The target, an OmpR/PhoB-type domain-containing protein from Nitrobacteraceae, had this sequence: MSVDLLLPNEWAVRGAQRDVVAAFLDAPGGALSYPDLAALICPTAKPKSQIVIARRHVRELRAKLGHLGVAIHARWGEGYEMPAASREIIRDAIEKRLAA

The starting binder, a 94-residue minibinder, had this one: SVKKLIKKIKKLVDQFIDLVSDVIEYLKKNKDDDDDEFKKTARKYLKKAKKLFKKFDKIRKIADKKNLNKLVVYVSNVQDDINQPRDILKDKIA

Computed backbone of the complex, before any changes:
Amino acid sequence: MSVDLLLPNEWAVRGAQRDVVAAFLDAPGGALSYPDLAALICPTAKPKSQIVIARRHVRELRAKLGHLGVAIHARWGEGYEMPAASREIIRDAIEKRLAA
Amino acid sequence: SVKKLIKKIKKLVDQFIDLVSDVIEYLKKNKDDDDDEFKKTARKYLKKAKKLFKKFDKIRKIADKKNLNKLVVYVSNVQDDINQPRDILKDKIA
């Protein structure tokens, strides 16, 4: 198993959605554009389909992670931002798994 | 209070639904992409969508501060929904 599989299993974040979470953690300011997400999720889909698919995945991630206080903010016409507090919640959970 | 925030959210969602209805009706009636009046009206709706987005952004920030996680998710999802007519209107202006 790779380092990118260290998210708590109960979060049920798998496949491309796990890659999206990792990308938010690595992105400057926690910001991902629609093209950034498309490259992770559906690189061969048409641009407008990529946006729809990206929105669906982000909506699912919010549903899976929102109860933890993890937020993914929508930006006007630009994509998404995971705030620093949310990124720290995720990093802390990864660190606790590594320590266990 | 949470009830006050929910009441405000419902009011803004009603305004968004009305905006979407207006945009759909406008697009059905206006088939000429090069019409200056068409593009002027599209810019008007785009401004209304951005204003609604910003009003939801203020509510989302309050919900964030109060740790109202379910409301933060709900409002963020609505803001994504607002971006859909935004994208359509931008294409028509371009």
């Amino acid at each position: 198993m790779s380092v990118d599989l260290l998210l708590p299993n109960e979060w049920a974040v798998r496949g491309a959605q796990r890659d999206v979470v990792a990308a938010f953690l690595d992105a400057p300011g926690g910001a991902l554009s629609y093209p950034d997400l498309a490259a992770l999720i559906c690189p061969t889909a048409k641009p407008k389909s990529q946006i729809v698919i990206a929105r669906r995945h982000v909506r699912e991630l919010r549903a899976k992670l929102g109860h933890l206080g993890v937020a993914i903010h929508a930006r006007w016409g630009e994509g998404y931002e995971m705030p620093a507090a949310s990124r720290e919640i995720i990093r802390d959970a990864i660190e606790k798994r590594l320590a266990a | 209070s949470v009830k006050k925030l929910i009441k405000k959210i419902k009011k803004l969602v009603d305004q968004f639904i009305d905006l979407v209805s207006d945009v759909i009706e406008y697009l059905k009636k206006n088939k000429d992409d090069d019409d200056d009046e068409f593009k002027k009206t599209a810019r008007k709706y785009l401004k209304k969508a951005k204003k609604l987005f910003k009003k939801f952004d203020k509510i989302r920030k309050i919900a964030d501060k109060k740790n109202l996680n379910k409301l933060v998710v709900y409002v963020s999802n609505v803001q994504d929904d607002i971006n859909q007519p935004r994208d359509i209107l931008k294409d028509k202006i371009a």

The site combined a basic helical surface on the target (K48, R55, R59 and R62) with strand residues H73, A74, R75 and Y80 and a loop carrying W76 and G77. The binder's helix 2 lay against target H73 through W76, while its helix 3 presented acids and amides to the basic surface. All structures here were modeled, so every effect on binding is a prediction, not a measurement. Each step mutated the incumbent, the best binder up to that point.

## Step 1: F53Y and N83Y

Binder F53 rested on target A74, R75 and W76, while binder N83 hydrogen-bonded to target R55 and the backbone of R75 and G77. With both changed to tyrosine, predicted affinity fell sharply.

Y53 gained a hydrogen bond to the target's A74 backbone but left R75. Y83 lay against target Y34, R55 and W76, keeping only the G77 hydrogen bond. Other contacts slipped too, suggesting that the added bulk disturbed the fit.

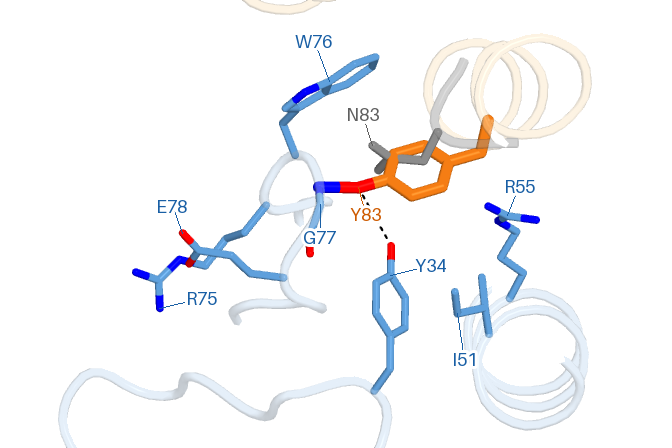
N83Y beside target Y34, R55, W76 and G77, with the old side chain gray, the new one orange and target residues blue. Throughout, dashed lines are the polar contacts of just the one model drawn; the text goes by what most predictions agree on, which may be fewer bonds.

## Step 2: D80A and D87E

Binder D80 formed a salt bridge with target R62 and both touched and hydrogen-bonded to target Y80. Binder D87 paired with target R55. Together, D80A and D87E were predicted to be severely detrimental to binding.

No reliable complex emerged. Alanine cannot supply the carboxylate's polar bonds, a plausible cause, although the longer acid at 87 may have contributed.

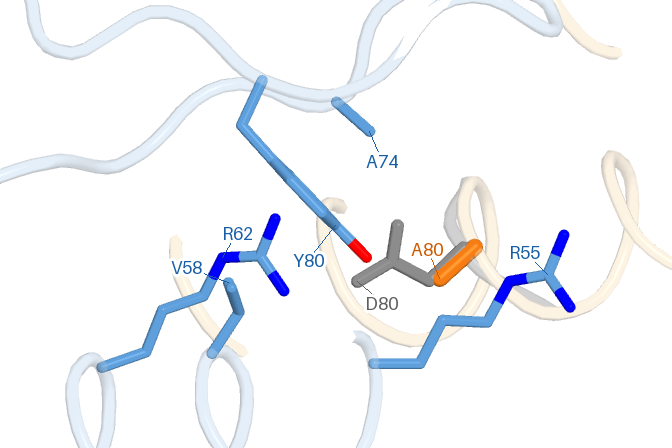
D80A overlaid on the incumbent's pose, near target R55, R62 and Y80.

## Step 3: N69Y and N77E

Binder N69 hydrogen-bonded to the target's H67 backbone. Binder N77 lay against target R59 and hydrogen-bonded to it and to R62. The binding outlook for N69Y with N77E was strongly negative.

The binder's placement became uncertain, leaving no contacts to interpret. Adding an acid near arginines was evidently no guarantee of a better fit, though the tyrosine could equally have been responsible.

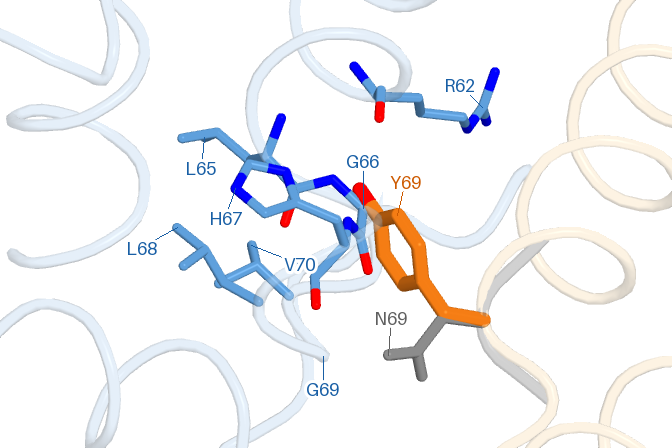
N69Y overlaid on the incumbent's pose, near target G66, H67 and G69.

## Step 4: N69H, S76D, Q84T and K90V

Binder N69 bonded to the target's H67 backbone, S76 leaned on target R62, Q84 grazed target R55, and K90 had no stable partner. With these four mutations introduced, predicted affinity rose, and the variant became the incumbent.

H69 kept the backbone bond and also touched target G69. D76 stayed against R62 while reaching and hydrogen-bonding to target H73, which binder D64 released. T84 hydrogen-bonded to R55, and V90 remained unengaged. Extra polar contacts and a less positive binder probably suited this basic site, but no single mutation could be credited.

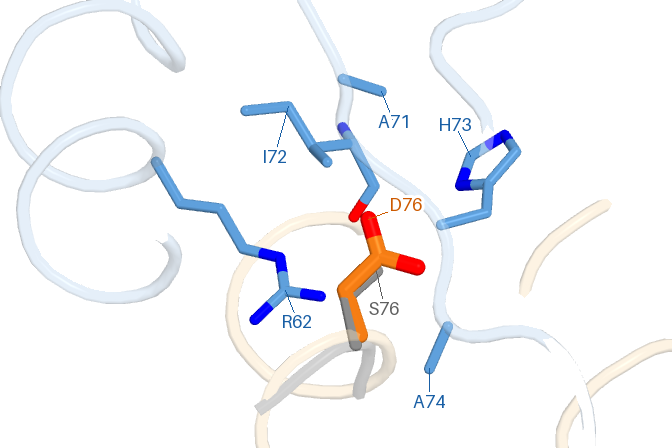
S76D beside target R62 and H73.

## Step 5: A49S, D80K, T84F and D87N

Binder A49 touched target W76, D80 held target R62 and Y80, and T84 and D87 both engaged target R55. This set was predicted to be highly detrimental to binding.

Modeling gave no dependable arrangement. D80K put a positive charge beside an arginine, while T84F and D87N removed a hydroxyl and a negative charge near R55, so lost polar complementarity was a likely explanation.

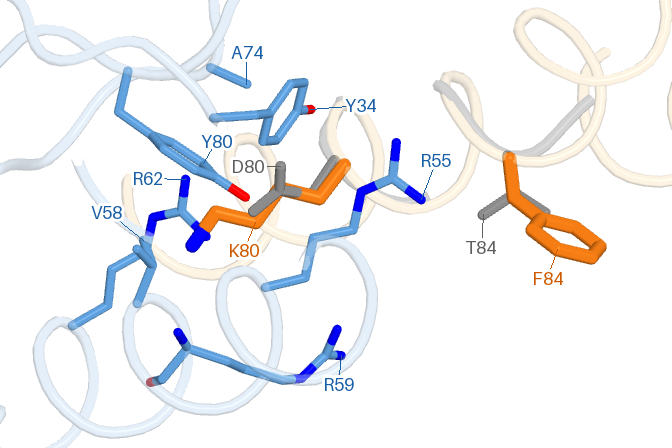
D80K and T84F overlaid on the incumbent's pose, near target R55, R59, R62 and Y80.

## Step 6: I24A and E37A

Neither I24, in the binder's helix 1, nor E37, in helix 2, touched the target consistently. The binding outlook for changing both to alanine was neutral, and the incumbent stayed.

The alanines also made no lasting contact, consistent with positions that contributed little to recognition.

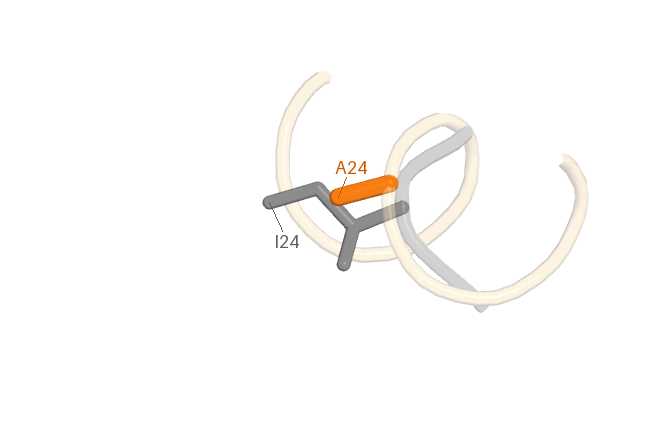
I24A, with no target residue close enough to be drawn.

## Step 7: A49R, F53L, V73A and D80S

Binder A49 and F53 packed against target W76, with F53 also covering A74 and R75. Binder V73 brushed target R62 and G66, and D80 linked target R62 and Y80. With these mutations introduced, predicted affinity dropped steeply.

The binder adopted a different pose. R49 still touched W76, but L53 and A73 had no stable partners, and S80 kept only a hydrogen bond to R62. Weakening the grip of both helices at once may have allowed the shift.

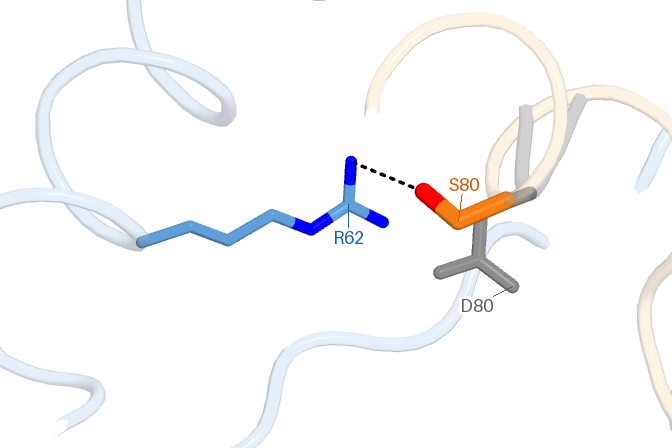
D80S near target R62, with the old binder overlaid on the new pose.

## Step 8: L46Y and F53I

Binder L46 and F53 both lay against target W76, and F53 extended across A74 and R75. L46Y with F53I was predicted to harm binding greatly.

Y46 added a hydrogen bond to W76, but I53 touched only that tryptophan. Although binder D80 gained contact with target R55, N83 lost its bond to the target's R75 backbone and D87 its salt bridge. Branched isoleucine probably could not cover the strand as a flat ring did.

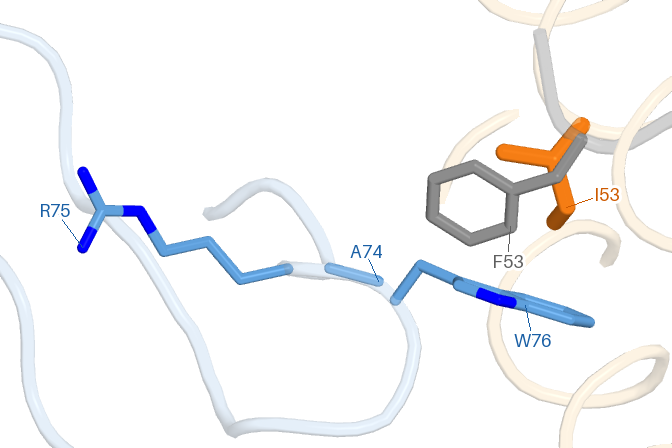
F53I beside target A74, R75 and W76.

## Step 9: V73A and D81L

Binder V73 made glancing contact with target R62 and G66, while D81 formed a salt bridge with target R59. For V73A with D81L, the binding outlook was negative.

A73 still grazed R62, whereas L81 made no sustained contact. The missing charge pair seemed the likelier cause, since valine had contributed little contact.

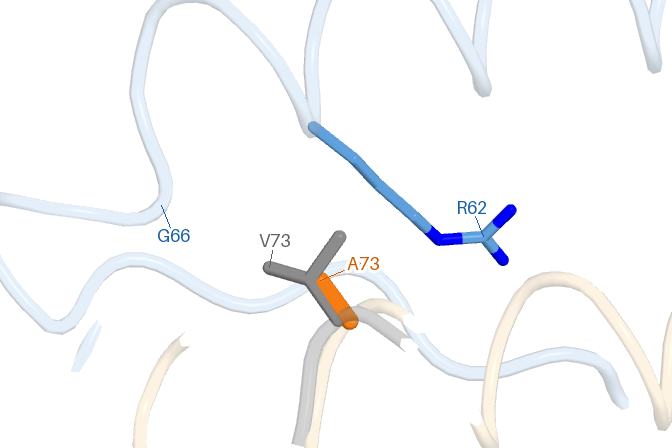
V73A beside target R62 and G66.

## Step 10: H69R and N77Y

Binder H69 touched target G69 and bonded to the H67 backbone. Binder N77 rested on target R59 and hydrogen-bonded to R62. With H69R and N77Y introduced, predicted affinity fell substantially.

Both new side chains kept the packing but lost the hydrogen bonds. Binder N83 and T84 also lost bonds to target R75 and R55, respectively, suggesting that the larger residues unsettled helix 3.

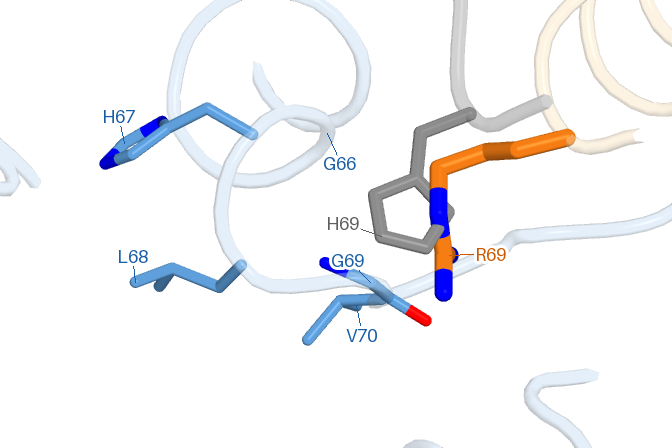
H69R beside target H67, L68 and G69.

## Step 11: F53L and D76S

Binder F53 covered target A74 through W76, and D76 lay between target R62 and H73, hydrogen-bonding to the histidine. F53L with D76S was predicted to be very damaging to binding.

No trustworthy pose was found. Serine at 76 had been compatible with the starting complex, so suspicion fell more on the loss of the aromatic ring, as in steps 7 and 8.

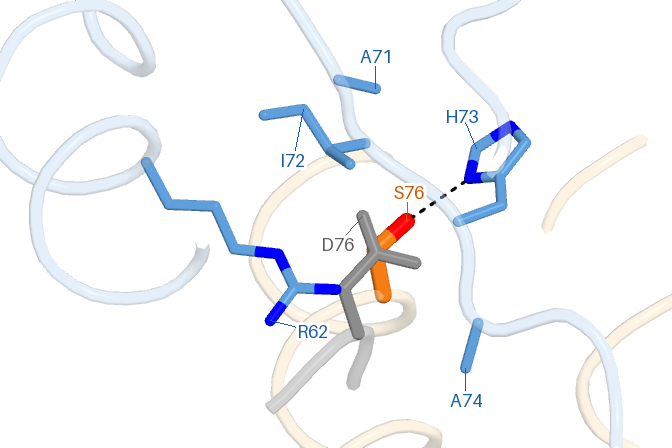
D76S near target R62 and H73.

## Step 12: R60E and N83S

Binder R60 packed against and hydrogen-bonded to target H73. In the incumbent, N83 bonded to target Y34 and the backbone of R75 and G77. The binding outlook for R60E with N83S was unfavorable.

E60 preserved both interactions with H73 despite the reversed charge, but S83 merely brushed Y34 and R55. Contacts elsewhere were both gained and lost. Serine was probably too short to replace an amide that can donate and accept hydrogen bonds.

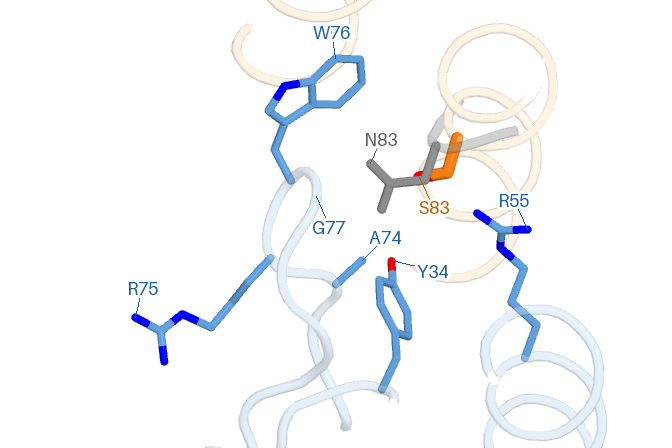
N83S beside target Y34, R55, R75 and G77.

## Step 13: K50N, R60Q, D80I and N83S

Binder K50 lay along target W76, R60 engaged target H73, D80 held target R62 and Y80, and N83 bonded to target Y34, R75 and G77. With all four replaced, predicted affinity declined sharply.

The complex could not be modeled with confidence. Isoleucine offered no polar partner for R62 or Y80, which may have compounded the shortening at 83.

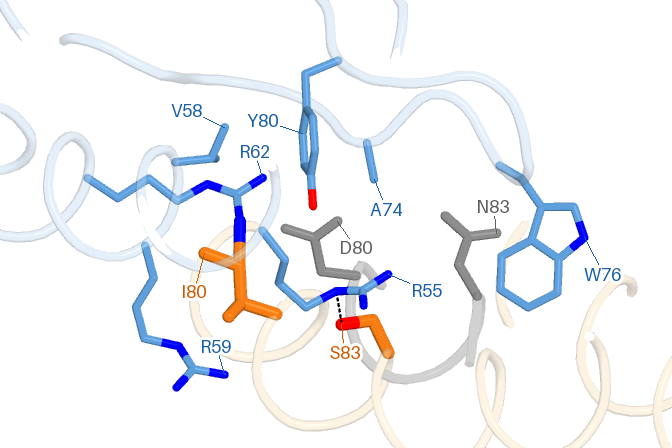
D80I and N83S near target R55, R62, W76 and Y80.

## Step 14: A49L, R60H, D80E and R86M

Binder A49 touched target W76, R60 bonded to target H73, D80 joined target R62 and Y80, and R86 rested on target W76 and G77. The combination was predicted to be strongly detrimental to binding.

E80 kept its partners and added target A74 and a salt bridge with R55, while H60 retained H73. However, L49 lost W76, M86 lost G77, and binder F53 and D76 lost contacts with the target's strand. Helix 3 gained contacts with W76, so the longer acid or its companions may have shifted the binder at the expense of that strand packing.

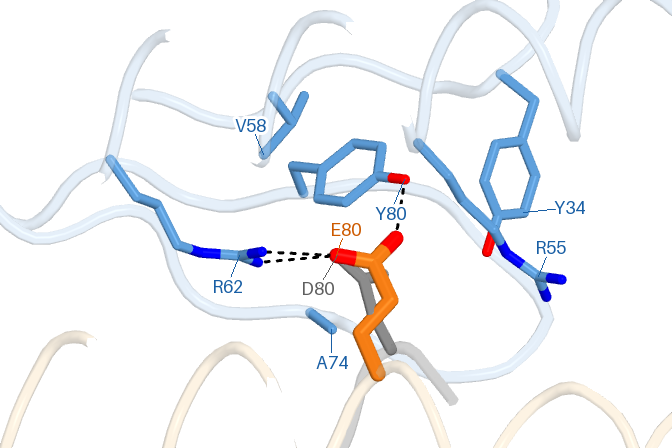
D80E beside target R55, R62, A74 and Y80.

## Step 15: A49M and T84E

Binder A49 touched target W76, and T84 hydrogen-bonded to target R55. The binding outlook for A49M with T84E was roughly neutral, so neither was kept.

M49 maintained contact with W76, though binder L46 lost it, and E84 only skimmed R55. Methionine's flexibility may have let it fit, and the threonine's hydrogen bond appeared dispensable in this setting.

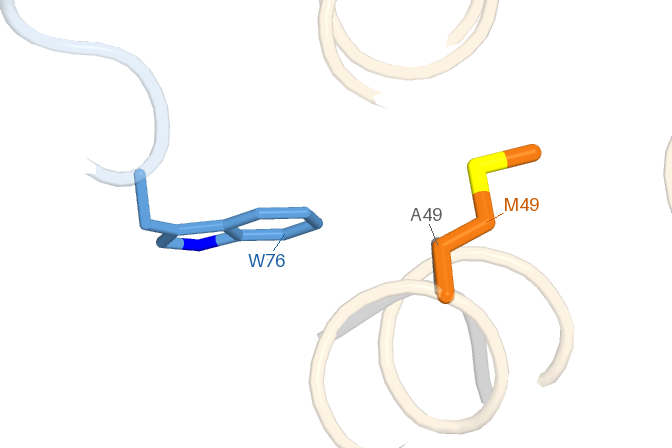
A49M beside target W76.

## Step 16: D64E and P85V

In the incumbent, neither binder D64 nor P85 made stable contact with the target. With D64E and P85V introduced, predicted affinity increased, and this variant became the incumbent.

E64 hydrogen-bonded to target H73, plausibly thanks to its extra methylene, and binder D76 gained a salt bridge with target R62. V85 made no contact, but replacing proline, which lacks a backbone NH, may have regularized helix 3. The two contributions could not be separated.

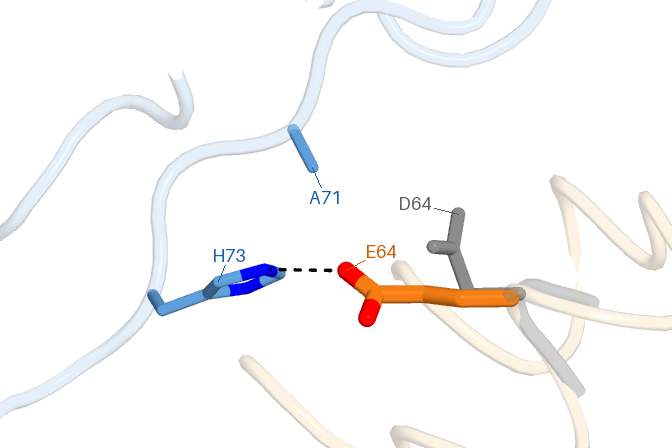
D64E beside target A71 and H73.

## Step 17: V20A and D34S

Binder V20, in helix 1, and D34, in a loop, had no persistent target contacts. V20A with D34S was predicted to be neutral for binding, and the incumbent was retained.

Neither replacement engaged the target, which probably explained the lack of effect.

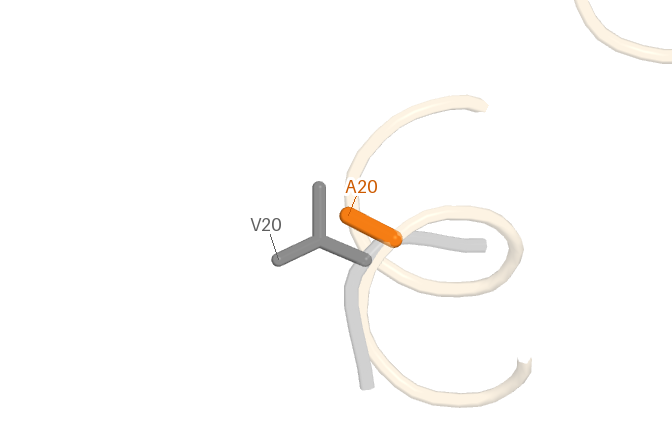
V20A, with no target residue near enough to be shown.

## What the predictions favored

The best design came from step 16 and carried D64E, N69H, S76D, Q84T, P85V and K90V. Its interface was modeled confidently, and it was predicted to bind better than the starting binder.

Its sequence was: SVKKLIKKIKKLVDQFIDLVSDVIEYLKKNKDDDDDEFKKTARKYLKKAKKLFKKFDKIRKIAEKKNLHKLVVYVDNVQDDINTVRDILVDKIA

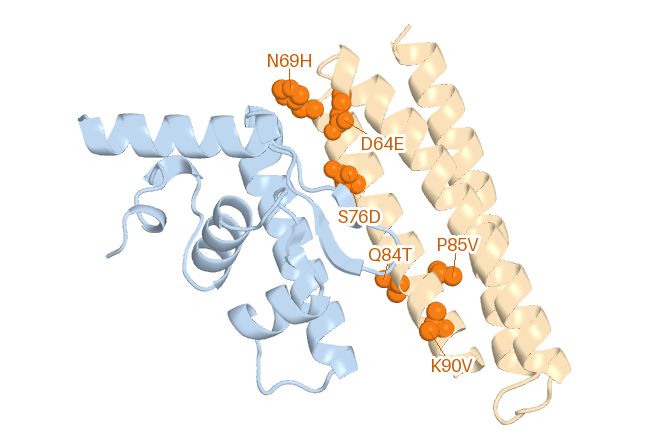
The whole final complex, with the target pale blue, the binder pale orange and side chains that differ from the start as orange spheres.

The predictions favored an acidic helix 3, with binder D76 and D80 facing target R62, D81 facing R59, D87 facing R55 and D91 facing K48. They also favored compact amides at binder 77, against target R59 and R62, and at 83, against the target's R75 and G77 backbone. On helix 2, they favored phenylalanine at 53 across target A74 through W76, with binder L46, A49 and K50 around the tryptophan. Hydrogen-bonding side chains at binder 60, 64 and 76 suited target H73. Histidine at binder 69 and threonine at 84 accompanied a predicted gain, while 49 and 84 allowed some variation.

Because mutations always came in groups, the preferences at individual positions remained inferences. The clearest things to avoid were replacing binder D80 or F53, even conservatively, exchanging the amides at 77 and 83, and removing acids opposite the target's arginines. New contacts did not improve predicted binding when they came at the cost of this arrangement.